# Designing a minibinder against MshA

The binder covers a helical stretch of the Vibrio MSHA biogenesis protein MshA, along with parts of the neighboring loops. The stretch is rich in glycine, which has no side chain and leaves the backbone exposed. The binder itself has 74 residues and three helices.

Target sequence: SLQGLKGAMQGAAGIVYGKAAIDGKDSISDRSATINLGSNNVVKLMNGYPQGNEDGIAKAVSGLEDDWSAVSGSGGTNATSISYSFKGYTSATTEKCSVSYTMVASASEPTIIVNKCN

Starting binder: DSEEERRREELERLSRAYEELLRALLGSASSPAEREEIRRKLKERFDQIPAEDPADMFPQRIKAIREVYEEVRR

Backbone model:
């Protein structure tokens, strides 16, 4: 469910933040910081949290692309926000029937929003 | 279903509490050297906590953060 994906993102973000904090990477906002979650799963960071794109939050959530697809028009290299919908649900937008993960350089934590389907 | 939703909400609450406590502990350091000592103590504790089940991991890490906080306060 969309709420389930939000919960998965929140949990993954917390795990990433904990490792970044131990590694001293929790205050780097120039997009140069990364962590390795194991087996060469490298996650790009913003202030210790996954970036809002395919190199950040998408790498942090295990198996994300098995059931979810990035909504057209979201994400991209160095993007601050990416939205996901159920795989195959073509009516989803960044504001409808999706979950948006946003992490900007001015924030101390990400914003994760469920956009209702109706 | 509703039991799964309740478990999810609890996990979200635990994750946020963990993040807040961790940020507060690191922010309490009065010098860069003290912050690095705190990171070292946390790493020692976290390395001993299995990460396979977040529902078990987060409470244990929260406890560890509180214990480190007490150590540095004396």
């Amino acid at each position: 469910s969309l709420q389930g994906l939000k919960g998965a993102m929140q949990g993954a973000a917390g795990i990433v933040y904990g490792k970044a904090a131990i590694d001293g990477k929790d205050s780097i906002s120039d997009r140069s910081a990364t962590i390795n979650l194991g087996s060469n799963n490298v996650v790009k960071l913003m202030n210790g949290y996954p970036q809002g794109n395919e190199d950040g939050i998408a790498k942090a959530v295990s198996g994300l692309e098995d059931d979810w697809s990035a909504v057209s028009g979201s994400g991209g290299t160095n993007a601050t926000s990416i939205s996901y919908s159920f795989k195959g649900y073509t009516s989803a937008t960044t504001e409808k029937c999706s979950v948006s993960y946003t992490m900007v350089a001015s924030a101390s934590e990400p914003t994760i929003i469920v956009n209702k389907c109706n | 279903d509703s039991e799964e939703e309740r478990r999810r909400e609890e996990l979200e609450r635990l994750s946020r509490a963990y993040e807040e406590l961790l940020r507060a502990l690191l922010g309490s350091a009065s010098s860069p050297a003290e912050r690095e000592e705190i990171r070292r103590k946390l790493k020692e504790r976290f390395d001993q906590i299995p990460a396979e089940d977040p529902a078990d991991m987060f409470p244990q890490r929260i406890k560890a953060i509180r214990e480190v906080y007490e150590e540095v306060r004396r």

All structures here are computed, and every verdict on binding comes from rating those models, with nothing measured. Each mutant carries one replacement and is compared with the template, meaning the best design up to that point.

## Helix 1 and a binder loop

Is the predicted effect of A17R on affinity positive, negative or null?

Result: Positive. Neither alanine nor arginine at binder position 17 holds a steady contact with the target, so the contacts do not explain the gain. Arginine may help indirectly, perhaps by pairing with nearby glutamates on its own helix. A17R joins the template.

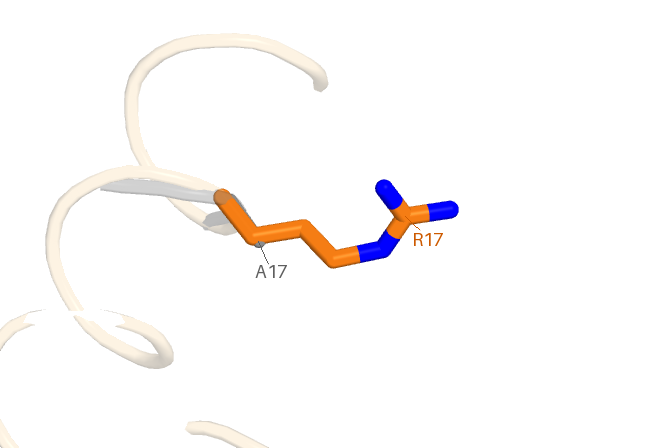
A17R, with no target residue near enough to draw; close-ups show the old side chain in gray, the new one in orange and any target residues in blue. Throughout, dashed lines are the polar contacts of just the one model drawn; the discussion ignores those that don't recur across predictions.

Is the E52K mutant predicted to bind more tightly or more loosely than the template?

Result: Neither; it is predicted to bind about as well. Binder position 52 lies in a loop and has no lasting contact with the target as either glutamate or lysine, which probably explains why reversing its charge matters so little. The template keeps E52.

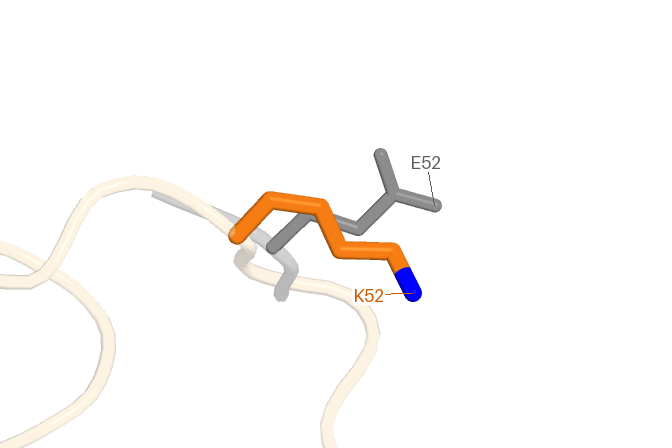
E52K, with no target residue close enough to appear.

## Opposite the target's Y17, A21 and I22

Is L22N expected to increase affinity for the target?

Result: No; a large decrease is expected. The binder's L22, in helix 1, rests against the target's Y17 and A21. With asparagine there, the model finds no reliable placement for the binder. A polar amide is presumably a poor partner for an aromatic ring and a methyl group, and L22 stays.

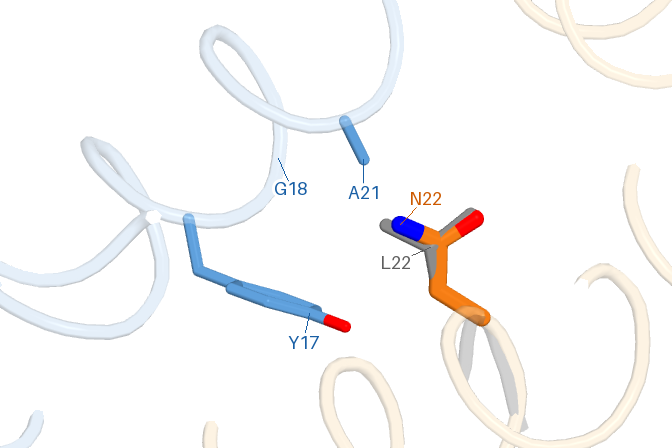
L22N beside the target's Y17, G18 and A21, with the mutant superimposed on the template's pose.

What effect is L42H predicted to have on affinity?

Result: A strongly negative one. The binder's L42, in helix 2, lies against the target's I22, and the histidine mutant cannot be docked with confidence. A rigid, polar ring may fit badly in a space suited to leucine, whether against the target or between the binder's own helices. L42 is retained.

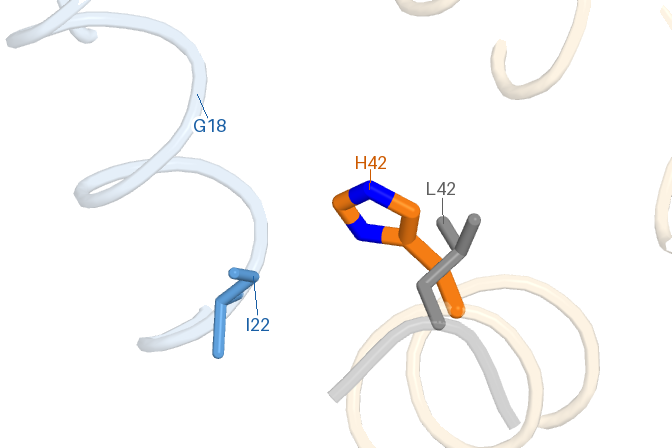
L42H with the target's G18 and I22.

## Helix 1 along the target's Q10, G14 and Y49

Does E19Y make the modelled binding tighter or looser?

Result: Much tighter. The binder's E19 hydrogen-bonds to the target's Q10, Y49 and G14 backbone, and touches G14, Y17 and Y49. Tyrosine gives up the bonds to Q10 and Y49, keeps the rest, and adds packing against the target's E109.

In the starting design, the binder's E19 sits close to that negatively charged residue, so relief of repulsion is a plausible part of the gain. Neighbors adjust too: the binder's Y18 gains a hydrogen bond to the target's G14 backbone, while its S15 loses one to the Q10 backbone. E19Y is carried forward.

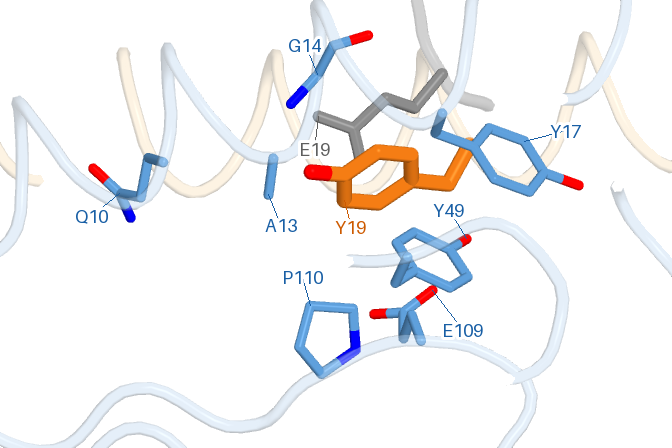
E19Y among the target's Q10, A13, G14, Y17, Y49, E109 and P110.

Should we expect Y19V to raise affinity?

Result: No; a steep fall is expected. Of the target residues that the binder's Y19 touches (G14, Y17, Y49 and E109), valine reaches only Y17, and it forms no hydrogen bond. The binder's E12 also loses a salt bridge to the target's K6. Valine appears to offer too little to a site that mixes aromatic rings with polar groups, and Y19 remains.

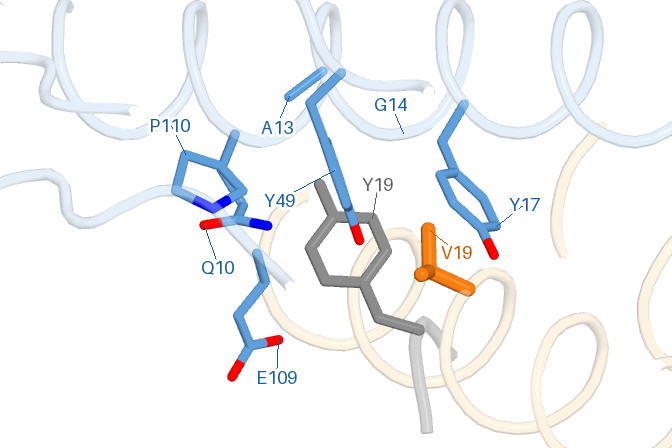
Y19V with the target's Q10, A13, G14, Y17, Y49, E109 and P110.

Is the computed effect of Y19W on affinity positive, negative or null?

Result: Strongly negative. Tryptophan keeps contact with the target's G14, Y49 and E109 and reaches A13 and P110, but it loses Y17 and the hydrogen bond to the G14 backbone. The binder's L11 and F58 also come away from the target's Q10. The larger ring probably has to sit differently, and its new contacts do not compensate. The template is unchanged.

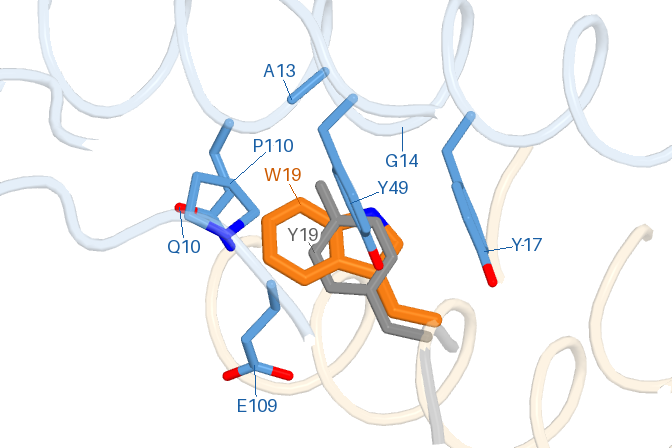
Y19W with the target's Q10, A13, G14, Y17, Y49, E109 and P110.

Would the E12S mutant be predicted to hold the target more tightly or more loosely?

Result: Far more loosely. The binder's E12, early in helix 1, forms a salt bridge with the target's K6. Serine is short and uncharged, and only grazes the target's G7 and Q10. The binder's R8 and L11 lose contacts as well, and its E20 ends up near the like-charged E109 of the target. The salt bridge likely helps hold this end of the helix in place, so E12 stays.

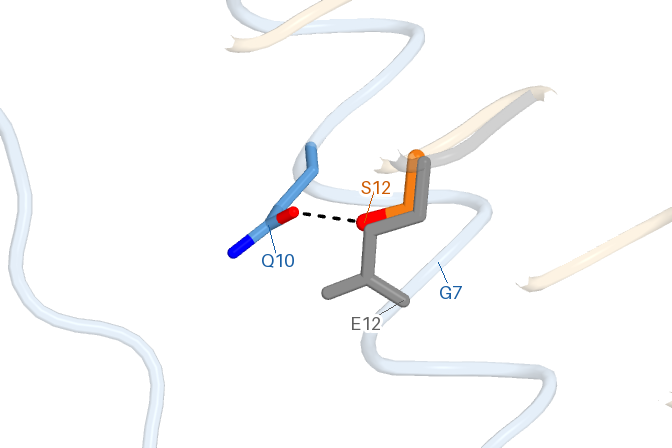
E12S near the target's G7 and Q10, with the template superimposed on the mutant's pose.

Is Y19T expected to increase affinity?

Result: Yes, an increase is expected. Threonine lacks tyrosine's contact with the target's E109 and its hydrogen bond to the G14 backbone, but it still fits against G14, Y17 and Y49 and adds a hydrogen bond to Y49. The binder's E12 settles onto the target's G7 and Q10, and its S15 regains the bond to the Q10 backbone, although its Y18 loses two bonds to the target's backbone.

Threonine is nearly the same shape as valine, so their opposite outcomes suggest that the hydroxyl matters. Y19T enters the template.

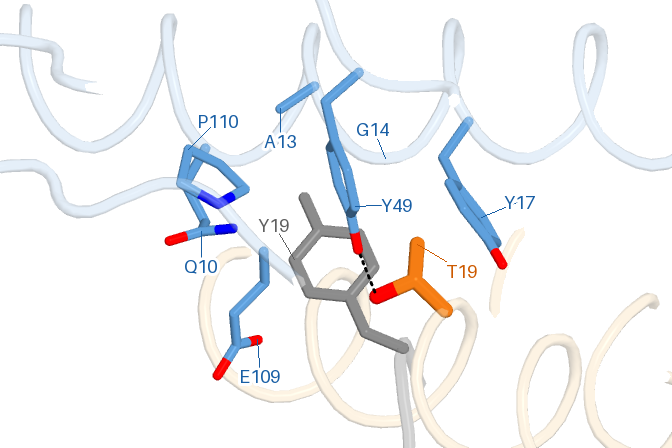
Y19T with the target's Q10, A13, G14, Y17, Y49, E109 and P110.

## Around the target's G18, I22 and S108

What is the predicted effect of Y18K on affinity?

Result: Strongly negative. The binder's Y18, in helix 1, lies over the target's G18, where the absence of a side chain lets a flat ring approach the backbone. With lysine, no dependable complex emerges. A flexible, charged chain probably cannot cover that patch as a ring does. Y18 is kept.

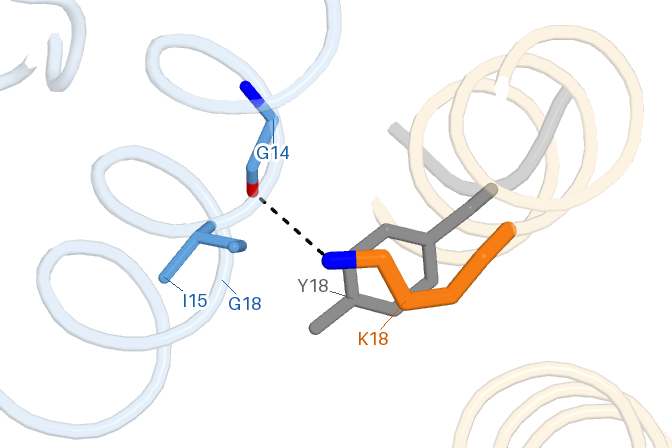
Y18K with the target's G14, I15 and G18.

Is the L42F mutant modelled as a tighter or a looser binder than the template?

Result: A much looser one. In this template the binder's L42 only brushes the target's I22, and phenylalanine makes fuller contact with it. The binder's M57 also reaches the target's I15, but the salt bridge from its E12 to K6 and the contact from its L26 to A21 disappear.

Both rings tried at position 42 fare badly, one polar and one nonpolar, which points to shape as the likely difficulty. The template keeps L42.

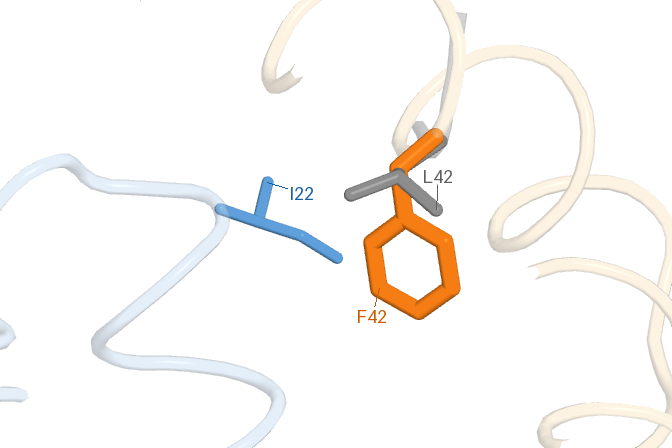
L42F next to the target's I22.

Is a gain in affinity expected from R23P?

Result: No; a large loss is expected. The binder's R23 lies along the target's Y17 and S108 and hydrogen-bonds to Y49 and the S108 backbone. Proline keeps only the Y17 contact. It also lacks the backbone NH that a helix relies on, so it may distort helix 1. That would fit the losses further along, where the binder's E12, R16 and T19 part from the target's K6, Q10 and G14, respectively. R23 stays.

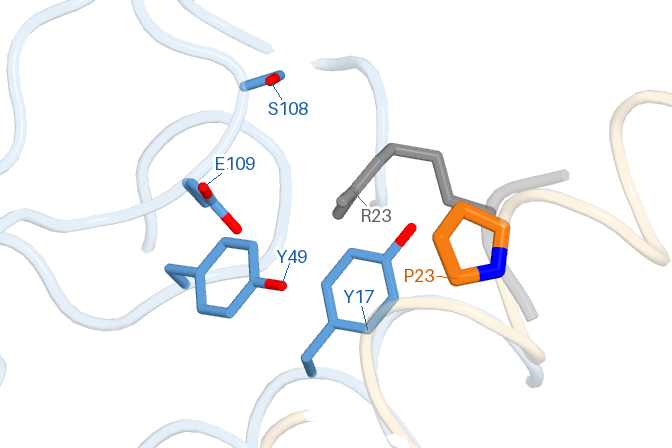
R23P with the target's Y17, Y49, S108 and E109.

Is the modelled effect of Y18M on affinity positive, negative or null?

Result: Negative. Methionine touches the target's G14 in place of the G18 that tyrosine covers, and the binder's R23 loses contact with the target's Y17. Methionine does less harm than lysine, perhaps because it is nonpolar, but it too lacks a flat face to lay on the backbone. The template retains Y18.

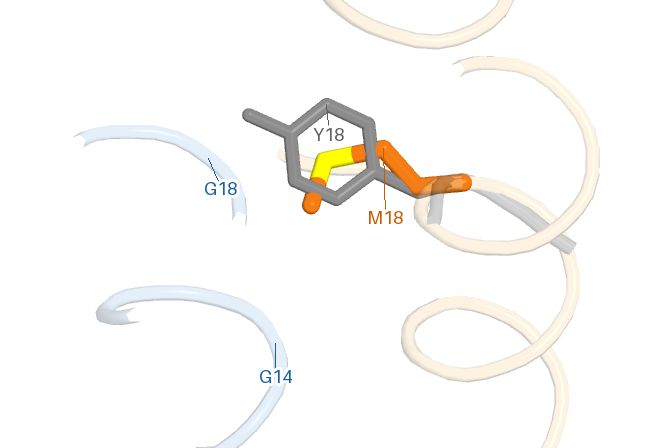
Y18M with the target's G14 and G18.

## Helix 1 beside the target's Y17

Does T19R tighten or loosen the predicted binding?

Result: It loosens it greatly. Like threonine, arginine touches the target's Y17 and Y49 and hydrogen-bonds to Y49, and it even adds a salt bridge to E109. However, it loses the target's G14, while the binder's R8 leaves Q3 and its E12 leaves K6 and G7. Accommodating the long side chain may shift helix 1, at a cost that the new charge pair cannot repay. T19 remains.

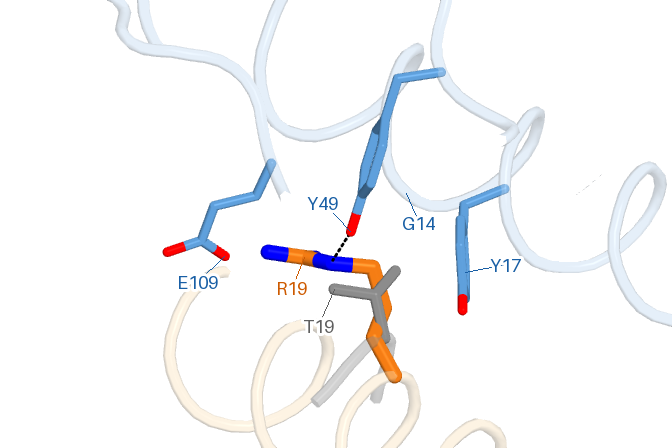
T19R with the target's G14, Y17, Y49 and E109.

Is L22S expected to improve affinity?

Result: No; a sharp decrease is expected. The binder's L22 covers the target's Y17 and A21, and with serine the model again fails to settle on a trustworthy arrangement. Serine and asparagine are both polar, so the shared outcome suggests that this patch needs a nonpolar partner. L22 is kept.

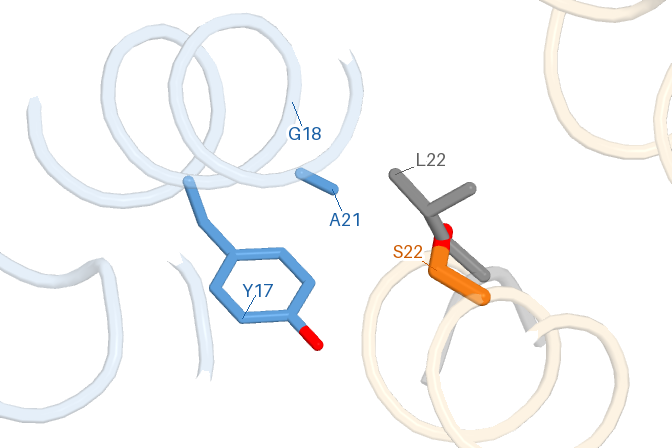
L22S with the target's Y17, G18 and A21.

Which way is L22I predicted to move affinity?

Result: Neither way; the predicted effect is about null. Isoleucine keeps leucine's contact with the target's Y17 but not with A21. The binder's L26 also leaves A21 and its R23 leaves Y17, while its R8 gains the target's G4. A nonpolar side chain of this size seems sufficient, even with altered packing. With no clear gain, the template keeps leucine.

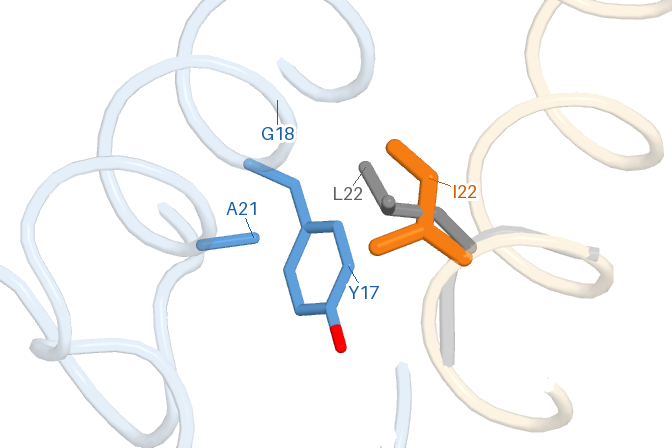
L22I with the target's Y17, G18 and A21.

Is the Y18F mutant predicted to bind more tightly or more loosely than the template?

Result: Neither; its predicted binding is about the same. Phenylalanine sits on the target's G18 just as tyrosine does, and no other contact changes. Taken with the lysine and methionine mutants, this suggests that the ring matters and its hydroxyl is dispensable. Y18 stays in the template.

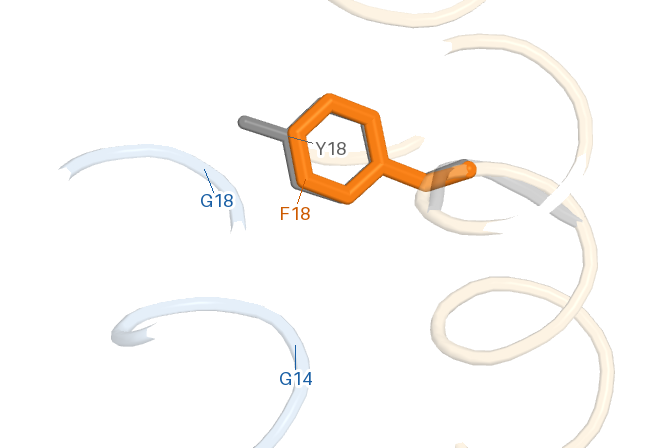
Y18F with the target's G14 and G18.

## The whole interface

The best design is the starting binder with A17R+E19T, position 19 having passed through tyrosine on the way. It is predicted to bind far better than the start, and its interface is modelled with confidence.

Final binder: DSEEERRREELERLSRRYTELLRALLGSASSPAEREEIRRKLKERFDQIPAEDPADMFPQRIKAIREVYEEVRR

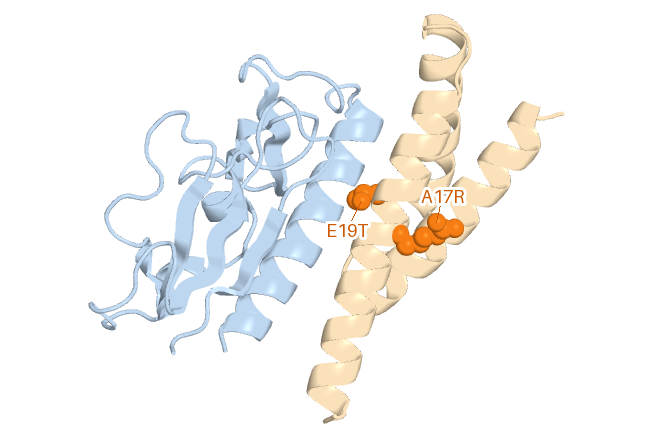
The final complex, with the target in pale blue, the binder in pale orange and the side chains that differ from the start as orange spheres.

Helix 1 carries most of the interface. At its center, the predictions favor an aromatic ring at binder position 18, over the target's G18, and leucine or isoleucine at position 22, against the target's Y17. At position 19 they favor threonine, which fits closely against the target's G14, Y17 and Y49 and hydrogen-bonds to Y49. Tyrosine comes second there.

On either side of this center, they favor keeping the binder's E12, paired with the target's K6, and its R23, bonded to the target's Y49 and S108 backbone, although each is tested against only one alternative. Leucine is preferred at position 42 in helix 2. Arginine at binder position 17 helps without any steady target contact.

Other modelled contacts go untested. They include salt bridges from the binder's R16 and R39 to the target's E109 and D26, and packing of the binder's L26 on the target's A21, K43 and F46 on I22, and F58 on I15.

The predictions argue against polar residues at binder position 22, flexible chains at 18, rings at 42, serine at 12, proline at 23, and glutamate, valine, tryptophan or arginine at 19. An added contact or salt bridge is not enough in itself: the models favor side chains that appear to let helix 1 lie closely along the target's glycine-rich surface.